The target is an EthD domain-containing protein from Myxococcia, and the binder is a nanobody; both chains are numbered sequentially as shown.

Target sequence: MITTITFVKMLPGFSRDAFYERWCEHARDLDLRDHPEITLNRLRMFAEGSEYLGMAENHWPDQASLDAAIRWYETPEGQAHQKDLDTFMDTANSPTMIVSHEVEVSNERGVEWKARPGRMT

Starting nanobody: EVQLVESGGGLVQAGGSLRLFCAASGFTVSDYGMAWLRQAPGKRREWVALISRSGVTQYADSVKDRFTISRDNAKNTVSLQMNSLKPEDTAIYFCARKLLYGFDLWGQGTQVTVSS

Here is the predicted structure of the unmutated complex.
Amino acid sequence: MITTITFVKMLPGFSRDAFYERWCEHARDLDLRDHPEITLNRLRMFAEGSEYLGMAENHWPDQASLDAAIRWYETPEGQAHQKDLDTFMDTANSPTMIVSHEVEVSNERGVEWKARPGRMT
Amino acid sequence: EVQLVESGGGLVQAGGSLRLFCAASGFTVSDYGMAWLRQAPGKRREWVALISRSGVTQYADSVKDRFTISRDNAKNTVSLQMNSLKPEDTAIYFCARKLLYGFDLWGQGTQVTVSS
């Protein structure tokens, strides 16, 4: 499983609520249609005052699935998907990252390694 | 180490031309979509040109027909030919690596200044 995280900014002219509505609509209507391979798509709005408005977390089954999605953004369908994002999201200023190491710690499940173990700091 | 380094910026008169270069290290540029972005003083950064893995190019409307993005796989570089430059093209220009709908790597940028 591979996790990607995008920290998002909104384009000028949106309120936080208007952006969130558009973002949720995009996820419901386009992300579900165009990325059926994703096992989790989690959208988060941050509290006001953060440099970024929020983040998207996506879980990909494997590297092959992520690579296929990267290629898909170059197709006419992927370009149309991107253009919808570009109507409300400032994608030029919204960095995307691949998670290399992850651990989950909870009182109910203890320590659970989700990615390759490494430095936790 | 994975890096992008831009070069070729400078001062040029309106109507002139300039060519920017982006050298990549730690990865192969032809494995990714690559882009040029720019940030004018007091403005947010905006995309300018994109070249896909397969070589398909896209341009922002403001630079279409004046700018050309290209890739040299042998040198592992991306370049931006800028013709018919206008004062509004004045900005810091960044080379970037595309990841999904966003970008995961930027260079430090190169300044382009267009005088009237």

The structures are computed, and every effect described here is a structure prediction model's judgement of the interface, with no experiment behind it.

The first design carries Q58Y/Y101P, and the pair is predicted to be damaging. In the second binding loop (CDR2), Q58 hydrogen-bonds to the target's helix residue Q79; Y58 only rests against it. In CDR3, Y101 lies against the target's T6, Y73, Q82, L85 and M89 and hydrogen-bonds to T6. P101 keeps only T6 and L85, though its backbone still bonds to Q82. The likely cost is the lost tyrosine surface, but the two edits cannot be separated. The starting sequence stays the current lead.

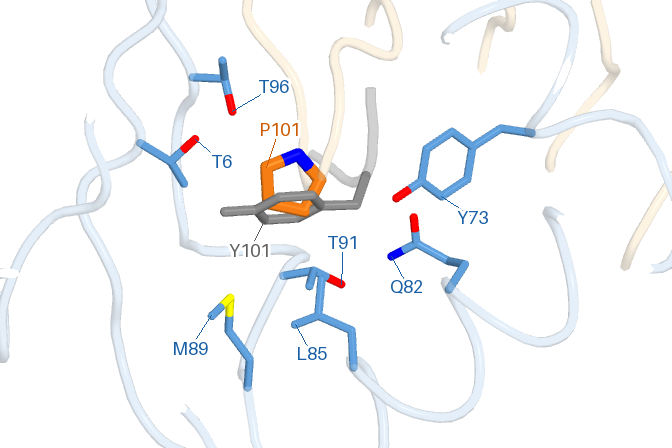
Y101P in close-up, with the old side chain in gray, the new one in orange and target residues including T6, Y73, L85 and M89 in blue. The close-ups each come from a single predicted structure, whose polar contacts are dashed; a bond that most other predictions lack is treated as absent in the text.

Next comes L100F/D104R, also in CDR3, predicted to be strongly damaging. L100 sits in a largely greasy pocket formed by the target's T4, W60, L66, A69, I70 and Y73, while D104 has only marginal contact with T96. With both edits in place, the model no longer positions either residue reliably, so new contacts cannot be read. Phenylalanine may be too large for a pocket that leucine fills, but D104R also swaps a negative charge for a positive one. Neither edit is kept.

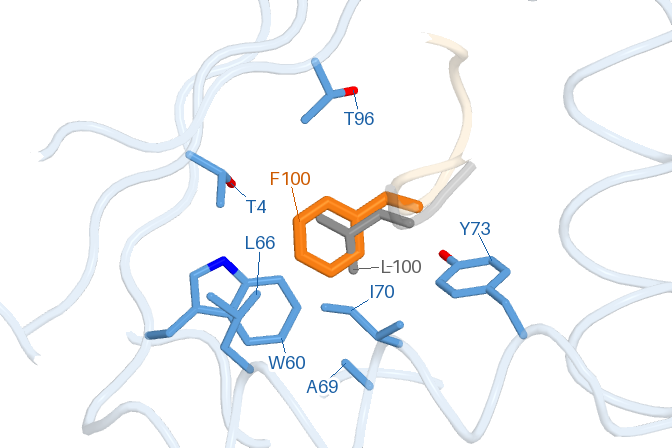
L100F beside the target's T4, W60, L66, A69, I70 and Y73.

F103Y alone is predicted to be tolerated, with essentially no change. F103, near the end of CDR3, lies against the target's A92 and pairs backbone to backbone with strand residue T96. Y103 does both as well. Elsewhere, the binder's L37 gains contact with A92, while Y101 loses its hydrogen bond to T6. The swap preserves the aromatic ring, which probably explains the even result. The lead does not change.

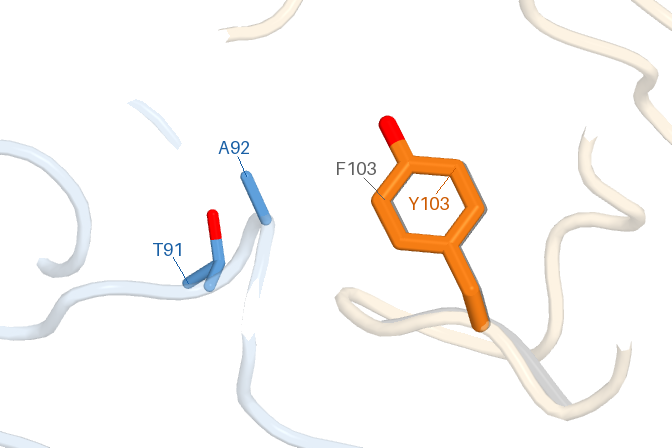
F103Y next to the target's T91 and A92.

L99T/Y101L is predicted to be damaging. L99 touches the target's I70, T96 and I98; T99 loses I70. L101 keeps Y73, Q82 and L85 and the backbone bond to Q82, but gives up T6 and M89. New contacts appear elsewhere, including a hydrogen bond from the binder's S54 to E74, without rescuing the design. A smaller, more polar threonine plausibly suits I70 poorly, though Y101L may share the blame. The lead stands.

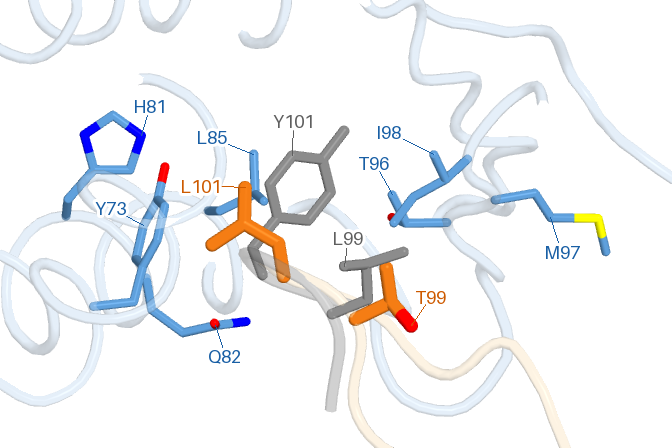
L99T and Y101L with target residues including Y73, Q82, L85, T96 and I98.

R53G, a single edit in CDR2, is predicted to be tolerated, with no real change. R53 forms a salt bridge with the target's E74 but also sits near R71, which carries the same charge. G53 loses the salt bridge and keeps the backbone hydrogen bond to E74. Losing an attraction and a repulsion together may roughly balance out. The edit is not carried forward.

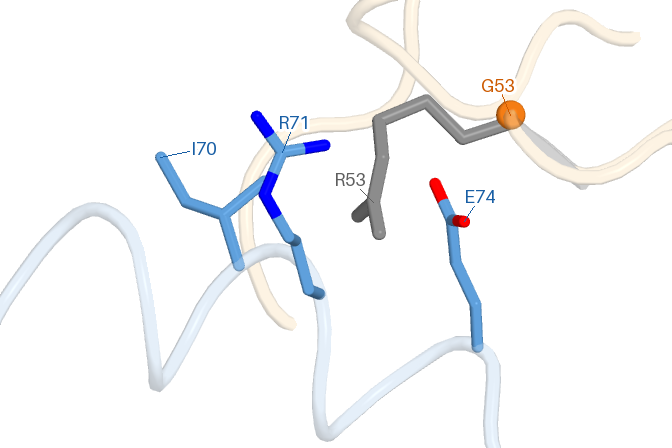
R53G near the target's I70, R71 and E74.

S54A/G102Y is predicted to be damaging. Position 54 in CDR2 has only slight contact with E74 before and after. In CDR3, G102 has little contact with the target, whereas Y102 reaches T6, L85, M89, T91, S94 and T96. Meanwhile its neighbor Y101 loses T6 and M89. The bulky newcomer may be displacing Y101, but the contacts do not fully account for the loss. The lead is unchanged.

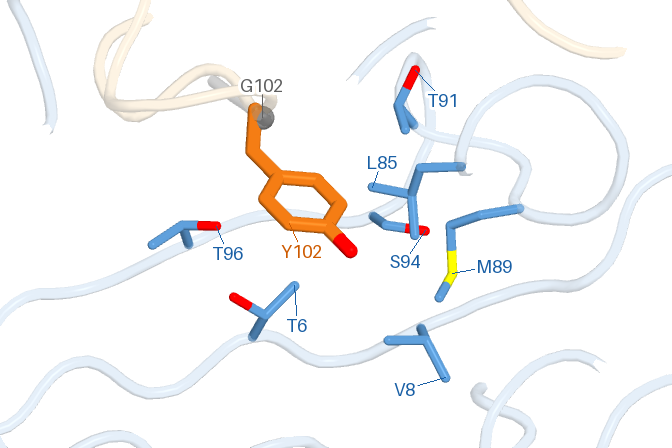
G102Y among target residues including T6, L85, M89, T91, S94 and T96.

Y101P/F103Y is predicted to be damaging. P101 still touches T6, L85 and M89 but loses Y73, Q82 and the backbone bond to Q82. Y103 retains its backbone pairing with T96 but not its contact with A92, and L100 loses W60 and L66. Since F103Y alone is tolerated, suspicion falls on Y101P, or on the combination; proline's rigid backbone may disturb the loop. Neither edit advances.

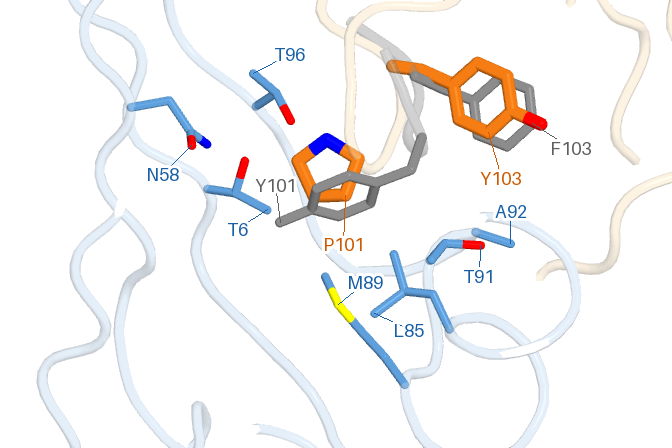
Y101P and F103Y with target residues including T6, L85, M89, A92 and T96.

S52G/F103Y is predicted to be advantageous. In CDR2, S52 rests against E74, and G52 all but gives up that contact. Y103 keeps both A92 and the pairing with T96, and Q58 now lies against Q79, while Y101 loses its hydrogen bond to T6. F103Y alone made no difference, so the gain points to S52G or to the pair acting together. The contacts do not explain it clearly. Both edits enter the current lead.

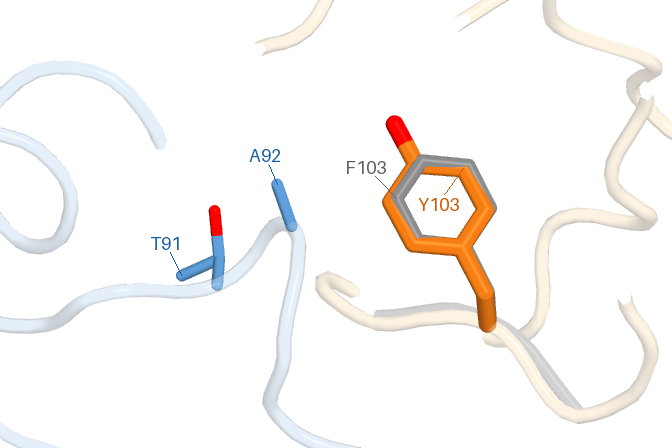
F103Y at the target's T91 and A92.

R53G returns, now on this new lead, and is predicted to be advantageous. Here R53 no longer has a salt bridge with E74, only its backbone hydrogen bond, and it still sits near the like-charged R71. G53 keeps that backbone bond, and S54 gains a hydrogen bond to E74. Removing a positive charge that has no salt bridge to lose is a plausible reason for the gain. R53G joins the lead.

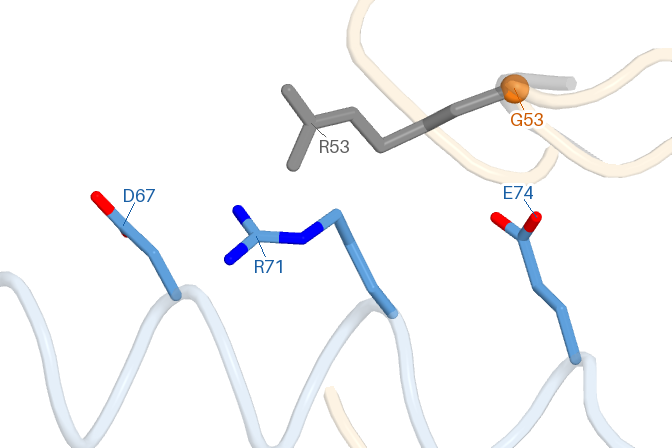
R53G beside the target's D67, R71 and E74.

L99N/G102H is predicted to be strongly damaging. In this lead, L99 touches I70, T96, M97 and I98, and G102 has only glancing contact with T91, S94 and T96. After the edits, neither residue has a dependable modelled position. A polar asparagine is a poor match for the greasy side chains of I70, M97 and I98, but G102H could contribute equally. The lead stays as it was.

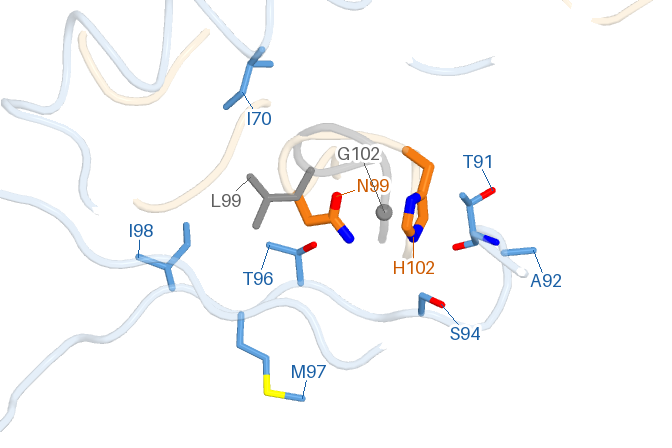
L99N and G102H with target residues including I70, T91, S94, T96, M97 and I98.

Y103L/D104W is likewise predicted to be strongly damaging. Y103 lies against A92 and pairs with T96; D104 has little contact with T96. The model cannot place L103 or W104 with confidence. Leucine removes the aromatic ring and tryptophan adds a great deal of bulk, so either could be responsible. Both are dropped.

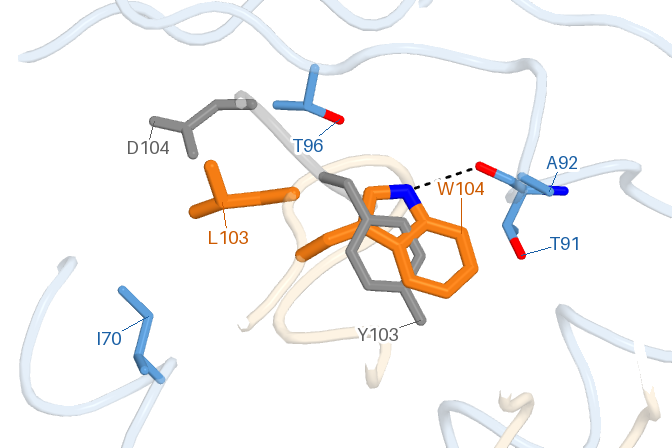
Y103L and D104W near the target's I70, T91, A92 and T96.

Y101A is predicted to be tolerated, with little change either way. Y101 touches T6, Y73, L85 and M89 in this lead; A101 keeps only Y73, plus the backbone bond to Q82. R45, in the framework, also loses a hydrogen bond to the target's N93. The even result suggests that much of the tyrosine side chain is dispensable here, while the backbone bond survives. The lead keeps its tyrosine.

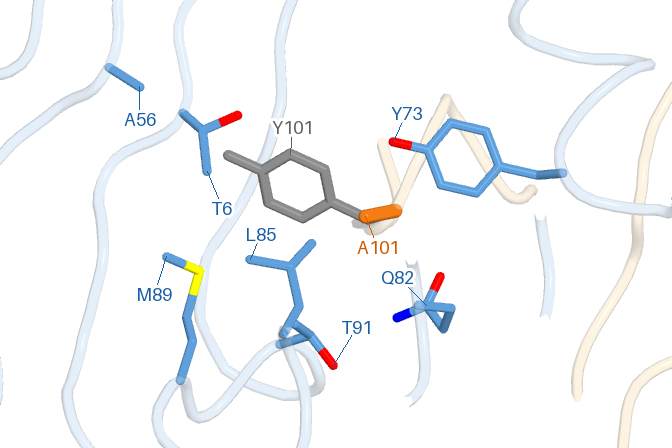
Y101A with target residues including T6, Y73, Q82, L85 and M89.

G52R/L100W is predicted to be strongly damaging. R52 gains contact with E74 and Q79, yet W100 loses T4, L66 and I70, keeping W60, A69 and Y73 and adding the target's H35. Tryptophan is probably too bulky for the leucine's pocket, though the large side chain at position 52 may also hurt. Neither edit is adopted.

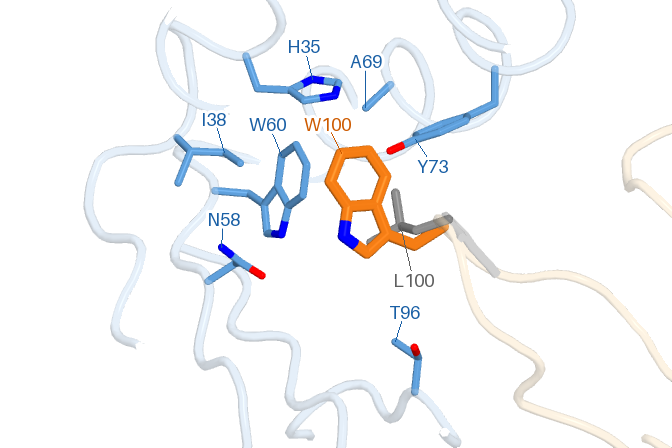
L100W beside target residues including H35, W60, A69 and Y73.

Y101G/Y103R is predicted to be strongly damaging. G101 keeps the backbone bond to Q82 but loses every side-chain contact. R103 still touches A92 and pairs with T96, so the listed contacts do not explain so large a drop. Because Y101A is tolerated, the charged, non-aromatic arginine is one suspect, but glycine's added flexibility is another. The lead remains.

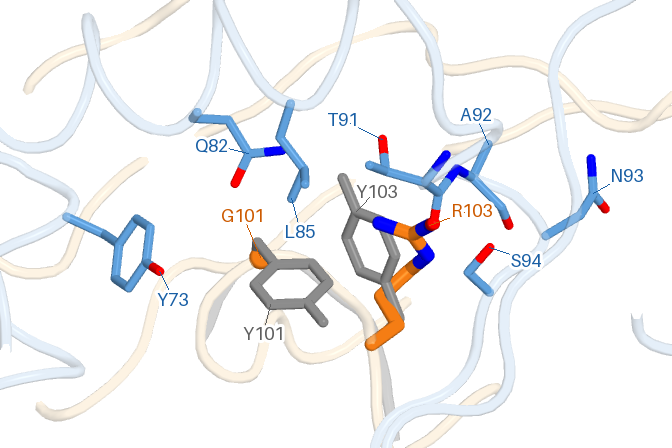
Y101G and Y103R with target residues including Y73, Q82, L85, A92 and S94.

K98I/Y103A is predicted to be damaging. K98, at the start of CDR3, hydrogen-bonds to Q82; I98 makes no stable contact with the target. A103 keeps the pairing with T96 but loses A92. The binder's W47 moves onto T91 and A92 without making up the difference. A lost polar partner and a lost aromatic ring are both reasonable causes. The lead holds.

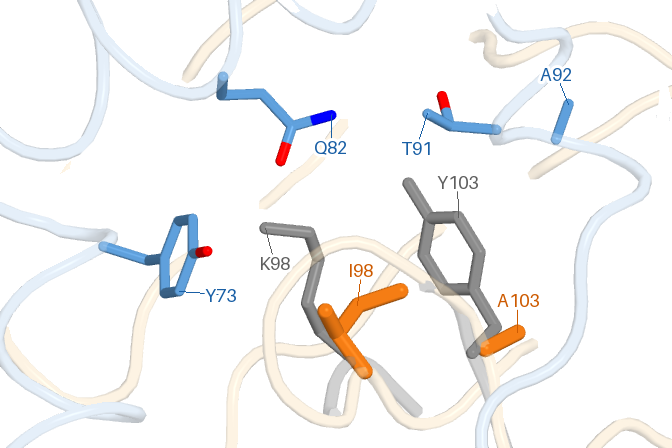
K98I and Y103A near the target's Y73, Q82, T91 and A92.

Q58Y/D104S is predicted to be advantageous. Q58 lies against Q79; Y58 touches both E74 and Q79, and its side chain hydrogen-bonds to the backbone of E74. S104 has as little contact with T96 as D104 did. Y103 also gains T91 and a backbone pairing with S94. The larger tyrosine surface is a likely contributor, but D104S is not tested alone. Both edits are kept.

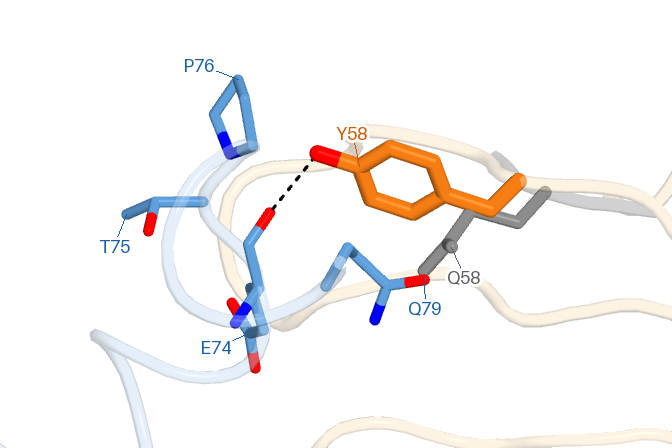
Q58Y with the target's E74, T75, P76 and Q79.

The overall best design therefore combines S52G, R53G, Q58Y, F103Y and D104S, and is predicted to be far better than the start.

Final nanobody: EVQLVESGGGLVQAGGSLRLFCAASGFTVSDYGMAWLRQAPGKRREWVALIGGSGVTYYADSVKDRFTISRDNAKNTVSLQMNSLKPEDTAIYFCARKLLYGYSLWGQGTQVTVSS

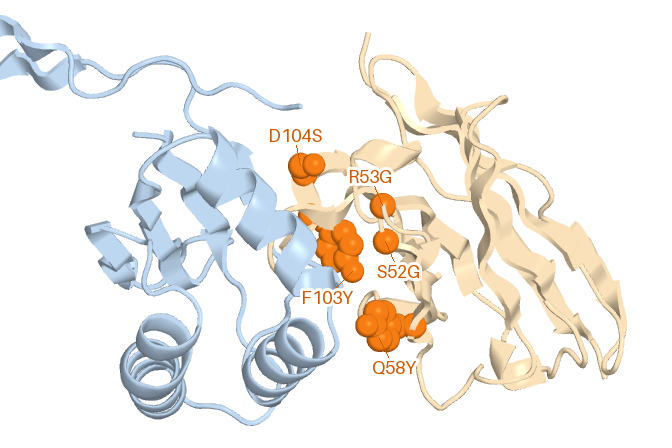
The whole final complex, with the target in pale blue, the binder in pale orange and the side chains that differ from the start as orange spheres.

What this target wants, as far as the predictions show, is a CDR3 that is greasy at its center. They favor leucine at 100, inside the pocket around W60, I70 and Y73; phenylalanine and tryptophan there both appear in strongly damaging pairs. They also favor leucine at 99, against I70 and I98, over threonine or asparagine, again judged only in pairs. Position 103 accepts either aromatic ring, while leucine, arginine and alanine appear only in losing pairs. At 101, the backbone bond to Q82 seems to matter more than the full side chain, since alanine is tolerated; proline is best avoided. Lysine at 98 is worth keeping for Q82. In CDR2, glycine at 53 is tolerated or better, and glycine at 52 belongs to a winning pair, whereas arginine at 52 belongs to a losing one. Tyrosine at 58 looks useful against E74 and Q79, though it fails alongside Y101P. Framework residues R44, which forms a salt bridge with D90, and R45, which bonds to N93, were never varied, so their importance is only inferred.